# Side-chain replacements in a minibinder against a P-II family nitrogen regulator

The binder covered a largely nonpolar stretch of β-sheet on the target, a P-II family nitrogen regulator from a Planctomycetota bacterium. This surface lay between two exposed strand edges and was flanked by a loop and an alanine-rich helix. All structures and outcomes reported here came from a structural model and, though plausible, have not been verified by experiment.

Target sequence: MKLVVGIVRPERLEAVKEELARAKVFRLTVSDAQGFAPTDGPGAASAAAAYARAAGGAEPVRKVKLEVAVNEPFVEPTVQAILRGANGGEGASNSSGGDGVVFVLPLDEAVRIRTGERGPEAI

Starting binder sequence: DDEYEAFVILDKDGKVVKIFVVIKDEAMTAKDVLKELGIDEKDVKTQKGYAIFDGKERPAIVFTFKQ

Folding the sequences together gives this model.
Amino acid sequence: MKLVVGIVRPERLEAVKEELARAKVFRLTVSDAQGFAPTDGPGAASAAAAYARAAGGAEPVRKVKLEVAVNEPFVEPTVQAILRGANGGEGASNSSGGDGVVFVLPLDEAVRIRTGERGPEAI
Amino acid sequence: DDEYEAFVILDKDGKVVKIFVVIKDEAMTAKDVLKELGIDEKDVKTQKGYAIFDGKERPAIVFTFKQ
């Protein structure tokens, strides 16, 4: 089992959800996030500067975090669905930059609250 | 910026709860990132995975602040 995490532009969320539905992925959680897009400023783009901005510094870029718990066969389809939705197709927003990112993390256990089912059957 | 890239998750009060990191330079470690961010490693839980970034699979690290 894996946890697939997308951090995407808010205006792309609906397109990502549509692509996930086409891939038969219907269960996800969505939360607000702030990302630090690459800056064009002179010598200012560093992880320390990005963290300082989030901790009360300069203006952060608004993002959306979505999380999907998937069994191994669905990892690649889920990743590709998020990438397609976030990108908006090849030419849709190519000039605006900051299309987002997909993380894949280990998920040790899932437990279905209603039934107590564990592991792959819980998701 | 050419060594890693970070994405910060905030709660409703604006406090940092998680940091997602994409590693661009494979020599870069979780401890190196924490040092650059000014974060004590005892204050976070660290998880490793991978990310798809710029069409490439790269090492990823997630720091979760302890409550």

In the starting design, the binder's first strand paired with the target backbone at Gln34, and its third strand paired with target Val102 and Val104. Between these edges, binder Phe7, Phe20, Val22, Ala51 and Ala60 gathered around target Phe103. Binder Val16, Leu37 and Ile39 met Tyr51 on the target helix. Each variant was made from, and compared with, the best design up to that point, called the incumbent. All replacements were in the binder.

## Y4I and Q47R

Predicted binding was essentially unchanged by Y4I with Q47R, and neither was kept. On the first strand, Ile4 rested against target Ala47, which the tyrosine had only grazed. On the third, Arg47 preserved the glutamine's contact with target Leu105 and its hydrogen bond to the Pro106 backbone, but no longer packed against that proline. Small gains and losses elsewhere may have cancelled out.

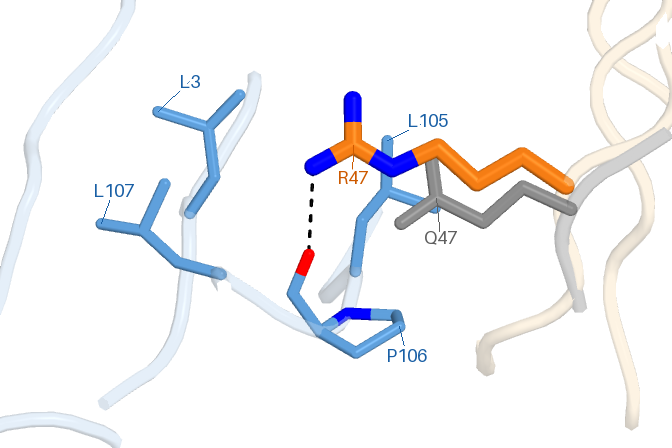
Q47R beside target Leu105 and Pro106, with the old side chain in gray, the new one in orange and target residues in blue. The close-ups each come from a single predicted structure, whose polar contacts are dashed; only those that persist from model to model count as bonds in the text.

## Q47Y and A51Y

The variant carrying Q47Y and A51Y ranked far worse and was discarded. Both sites lay on the third strand, where Gln47 had met target Leu105 and Pro106, and Ala51 had sat against target Phe103. The model could not place the variant reliably. A tyrosine ring may have been too large for the space that alanine occupied, although the two replacements were not separated.

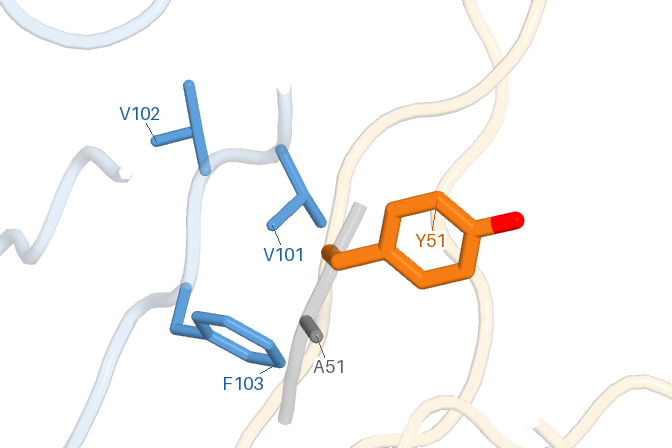
A51Y shown with target Val101, Val102 and Phe103.

## A51D

A51D alone greatly reduced predicted binding, leaving the starting design as the incumbent. The alanine's methyl group had touched target Phe103, whereas the aspartate variant had no dependable pose. The site probably offered little room and no compensation for burying a charge against an aromatic ring.

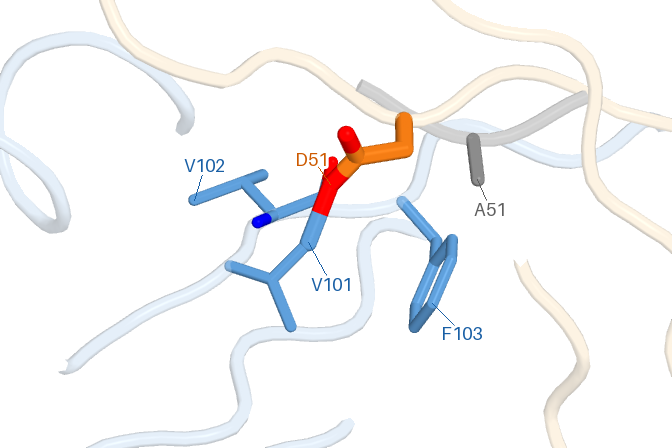
A51D next to the target strand from Val101 to Phe103.

## L10P and I19K

Together, L10P and I19K ranked worse and were dropped. Leu10, on the first strand, had contacted target Gln34 and Ala54, while Ile19, on the second, had brushed target Tyr51. The new arrangement was uncertain. Proline lacks the backbone NH used in strand pairing, and lysine brought a charge near a nonpolar patch, so either could have been responsible.

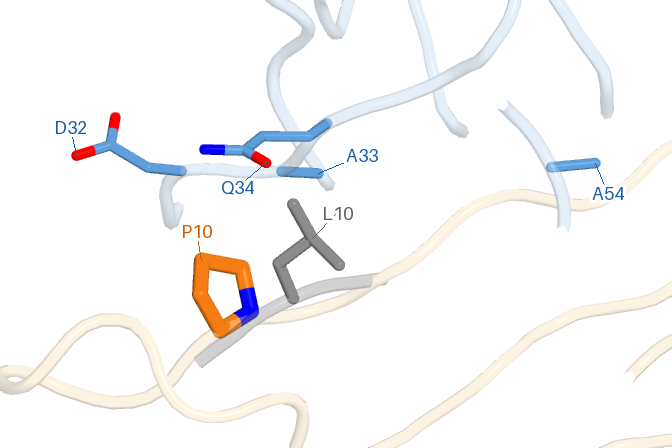
L10P with target Asp32, Ala33, Gln34 and Ala54.

## I9N

I9N made no appreciable difference to predicted binding and was not retained. Ile9, on the first strand, had packed against target Ala33 and Lys65. Asn9 instead formed hydrogen bonds to target Lys65 and the backbone of Asp32. This partly polar corner apparently accepted hydrogen bonding as an even exchange for nonpolar contact.

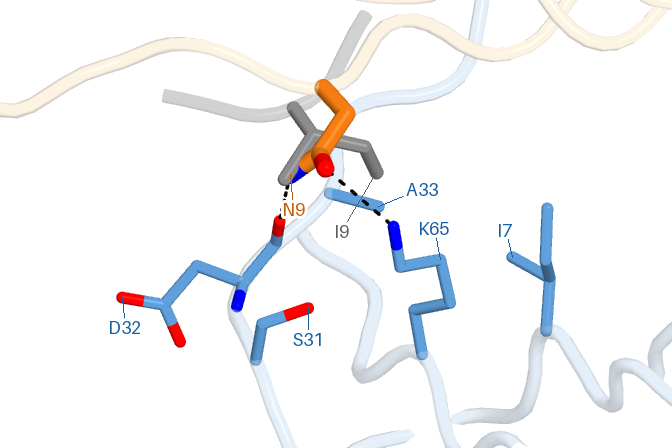
I9N among target Asp32, Ala33 and Lys65.

## F7L and F20L

Predicted binding was reduced by the combination of F7L and F20L, so both phenylalanines stayed. Phe7, on the first strand, had covered target Ile7, Val101 and Phe103. Phe20, on the second, had covered target Val5, Ile7, Lys65 and Phe103. No reliable complex emerged with the leucines, which are nonpolar but smaller and may have left this broad patch underfilled.

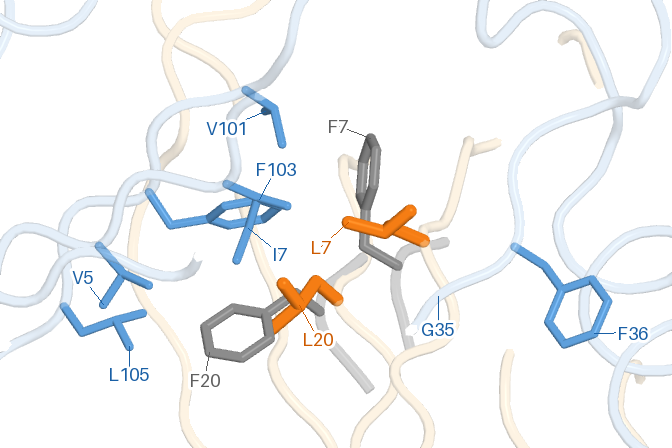
F7L and F20L over target Val5, Ile7, Val101 and Phe103.

## V8L and F20I

V8L with F20I ranked far worse than the incumbent and was rejected. Val8 had paired with the backbone of target Gln34 and touched Phe36, and Phe20 had occupied the central patch. The variant's position on the target was unresolved. Losing the ring at position 20 may have contributed, as may exchanging a compact, strand-favoring valine for a longer side chain.

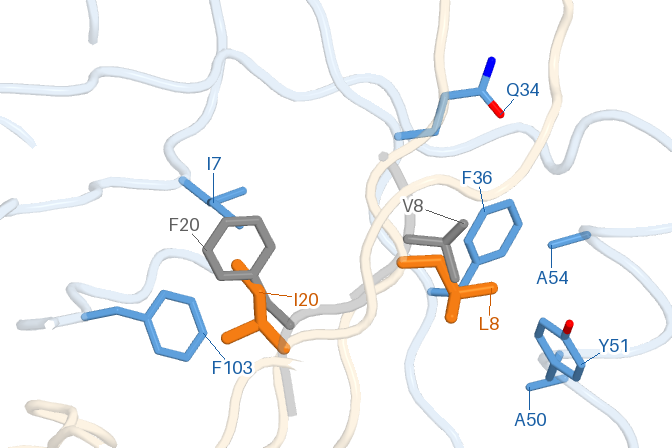
V8L and F20I with target Ile7, Gln34, Phe36 and Phe103.

## F20Y

F20Y improved predicted binding, and this variant became the incumbent. Tyr20 retained the phenylalanine's contacts with target Val5, Ile7, Lys65 and Phe103. The added hydroxyl may have suited the polar border near Lys65, but no new hydrogen bond was identified. A close approach between the like charges of binder Lys18 and target Lys65 disappeared, although it had also done so in the Y4I and Q47R variant without net benefit. The contacts therefore did not fully explain the gain.

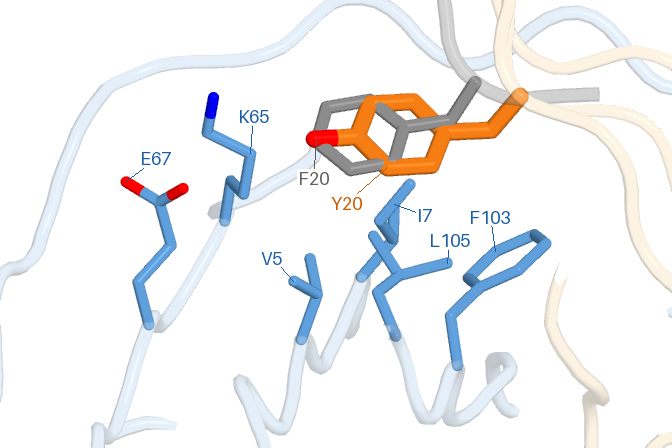
F20Y surrounded by target Val5, Ile7, Lys65, Glu67 and Phe103.

## V16K

A large reduction in predicted binding followed V16K, which was set aside. In the incumbent, Val16 lay in a loop against Ala52 of the target helix. The lysine variant could not be positioned with confidence. A long, charged side chain was probably a poor match for this surface of alanines and a tyrosine ring.

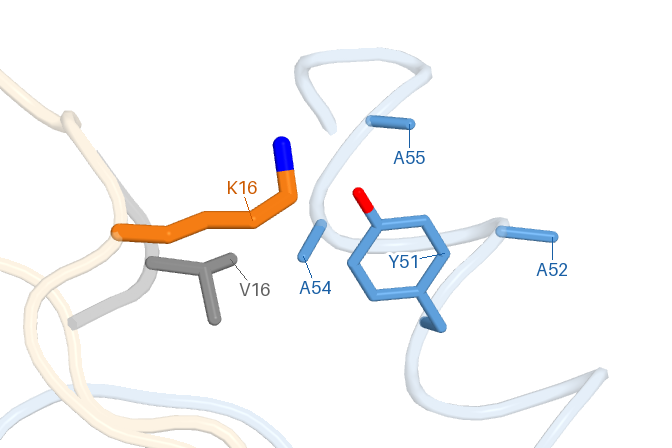
V16K facing target Tyr51, Ala52, Ala54 and Ala55.

## F7W

The F7W variant ranked better and took over as the incumbent, with Tyr20 carried along. Phe7 had contacted target Ile7, Val101 and Phe103. Trp7 kept the latter two and reached Ala37 and Pro38 in the target loop. The larger ring system plausibly bridged sheet and loop, outweighing the loss of packing between binder Leu10 and target Gln34 and between binder Gln47 and target Pro106.

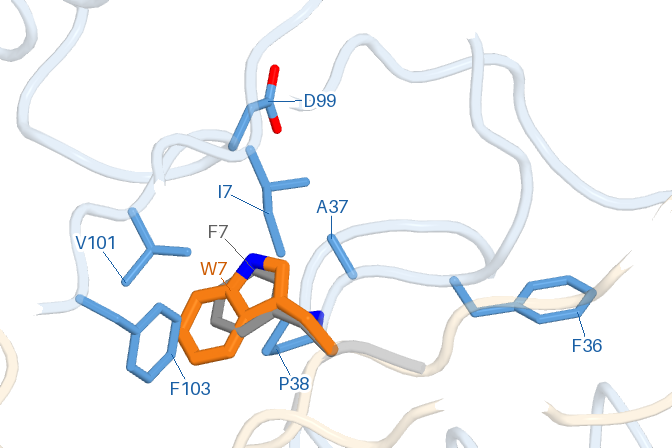
F7W with target Ala37, Pro38, Val101 and Phe103.

## D11Q and K48I

Predicted binding was sharply reduced when D11Q and K48I were combined, and neither was adopted. Asp11, in the loop after the first strand, had made a backbone hydrogen bond to target Gln34. Lys48, on the third strand, had only skimmed target Pro106. The variant gave no trustworthy pose, and these sparse contacts did not explain so large a loss. An effect on the binder's own conformation was possible.

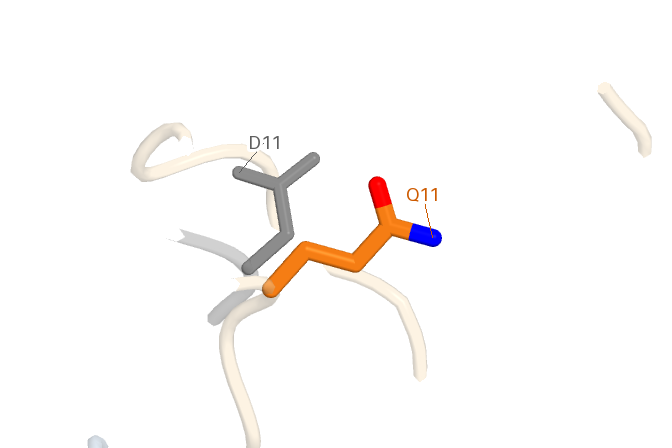
D11Q, with no target residue near enough to be drawn.

## D1A

With D1A the ranking stayed about level, and the incumbent was retained. The N-terminal aspartate had lightly touched target Ala45 and Ser46, and the alanine was similarly loose against Ser46 and Ala47. The charge at this peripheral site seemed to matter little.

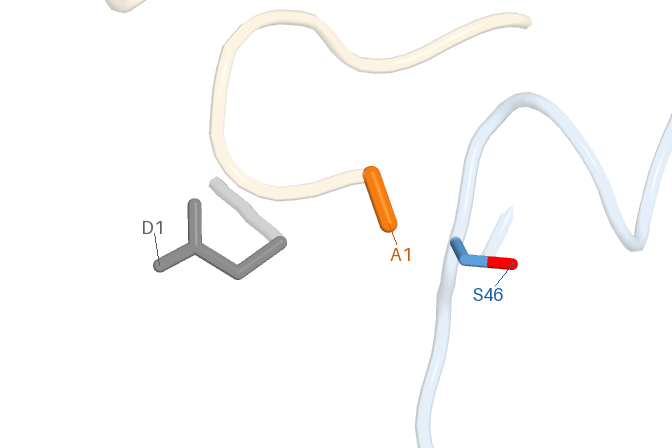
D1A near target Ser46.

## E5D and K48P

The pairing of E5D and K48P ranked far worse and was abandoned. Asp5 still packed against target Pro38, as the glutamate had, and Pro48 remained at the fringe, near target Leu105 and Pro106. Direct contacts thus did not account for the decline. Both aspartate and proline are poor strand formers and may have strained the binder's sheet. Lys48 had now been replaced in two much poorer variants, but never alone.

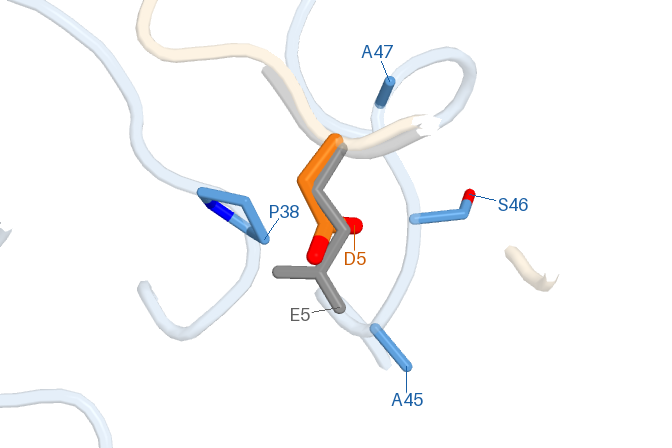
E5D beside target Pro38, Ala45, Ser46 and Ala47.

## A60L

A60L reduced predicted binding and was not carried forward. Ala60, on the fourth strand, had touched target Phe103, and the leucine reached Leu105 as well. However, binder Tyr20, Ile52 and Val62 lost their contacts with target Val5, Leu83 and Leu105, respectively. The extra bulk seemed to hold the neighboring residues away from the target.

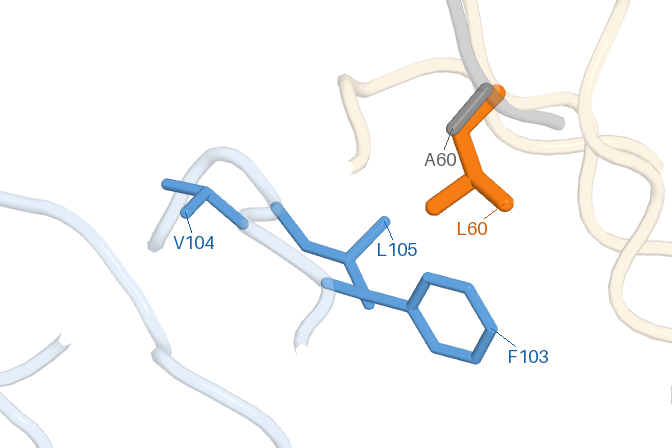
A60L against target Phe103, Val104 and Leu105.

## L10T

L10T left predicted binding about the same, so the leucine remained. In the incumbent, Leu10 paired with the backbone of target Gln34 and packed against Phe36, Ala54 and Pro60. Thr10 gave up that packing but kept the pairing and added a hydrogen bond to Gln34, while binder Asp11 lost its own. Backbone pairing appeared more important here than side-chain size, consistent with the earlier proline variant.

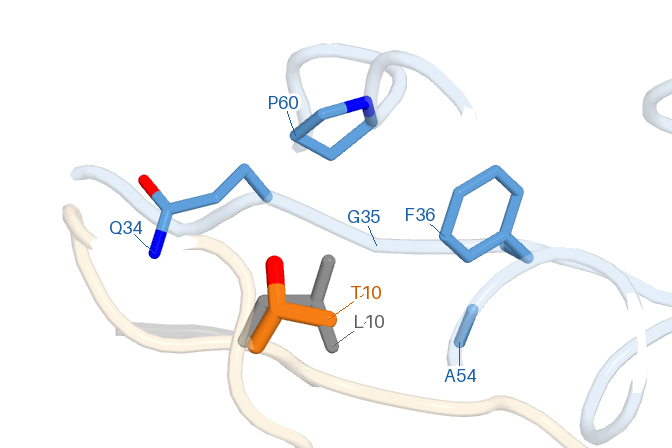
L10T with target Gln34, Phe36, Ala54 and Pro60.

## V8Q

V8Q ranked far worse and was discarded. Val8 had by now paired with the backbone of target Phe36 and rested on Ala50. Gln8 paired with target Gln34 instead, made a further hydrogen bond to it and contacted Phe36 and Tyr51. The binder shifted, and its Tyr4, Glu5 and Ala6 lost their hold on target Ala47 and Pro38. As with leucine, a side chain longer than valine may have fitted poorly beside the target helix.

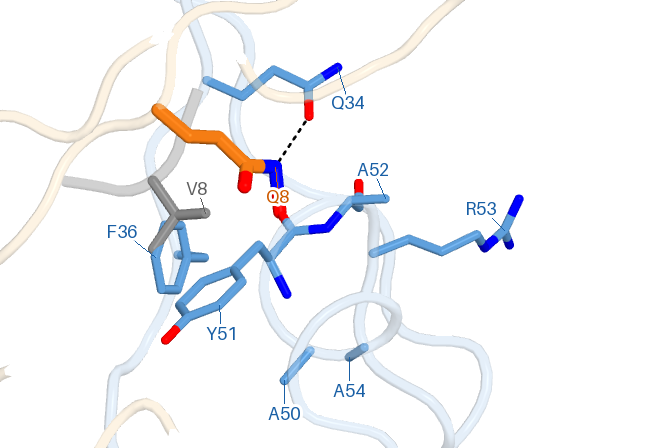
V8Q among target Gln34, Phe36, Ala50 and Tyr51.

## A6V and F53Y

Predicted binding was greatly improved by A6V with F53Y, and both entered the new incumbent. Val6, on the first strand, kept the alanine's contact with target Ala47. On the third strand, Tyr53 packed against target Val101, whereas Phe53 had had no consistent partner in the preceding incumbent. Binder Val8 exchanged target Ala50 for Tyr51 and Ala54, and binder Ile9 gained target Ile7. Valine's strand preference and the tyrosine's steadier contact could each have helped, but neither was tested alone.

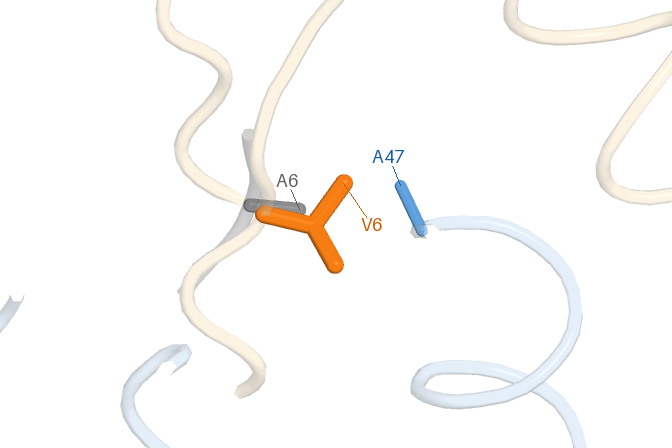
A6V next to target Ala47.

## A51P

The A51P variant ranked far worse, and the incumbent stood. Pro51 lost the alanine's contact with target Phe103 and only grazed Val102. Binder Trp7 also lost target Phe103, and binder Ile52 lost target Leu83. Proline probably distorted the strand between Tyr50 and Ile52, the binder residues that paired with the target backbone. Together with the tyrosine and aspartate results, this suggested a need for a small, uncharged residue with an ordinary backbone.

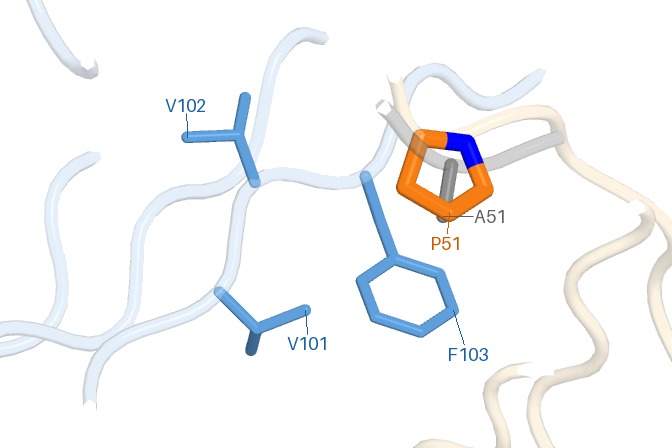
A51P alongside target Val101, Val102 and Phe103.

## The final design and the preferences of the target

The best design carried A6V, F7W, F20Y and F53Y. It ranked far better than the starting design, and its interface was predicted with confidence.

Final binder sequence: DDEYEVWVILDKDGKVVKIYVVIKDEAMTAKDVLKELGIDEKDVKTQKGYAIYDGKERPAIVFTFKQ

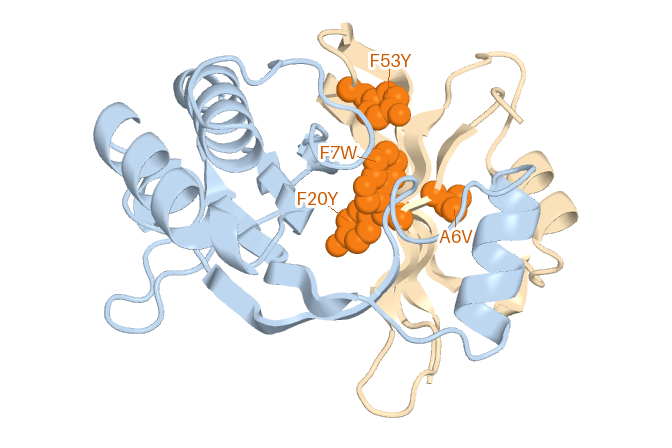
The final complex, with the target in pale blue, the binder in pale orange and side chains that differ from the start as orange spheres.

The predictions favored a binder that paired with both strand edges: binder Val8 and Leu10 with target Phe36 and Gln34, and binder Tyr50 and Ile52 with target Val104 and Val102. Between the edges, they favored large aromatic side chains over target Ile7 and Phe103, with tryptophan at binder position 7 and tyrosine at 20. Binder positions 51 and 60, which also met target Phe103, did best as alanine. Against the target helix, compact nonpolar residues were preferred at binder positions 8 and 16, and Val6 was favored jointly with Tyr53 near target Val101. Binder positions 1, 9 and 10 tolerated changes in polarity, and positions 4 and 47 tolerated one paired change.

The predictions argued against proline in the pairing strands, charge at binder positions 16 and 51, added bulk at 8, 51 and 60, and smaller aliphatic residues in place of the central rings, although some of this evidence came from paired replacements. An added contact did not help when it came at the expense of the packing around it.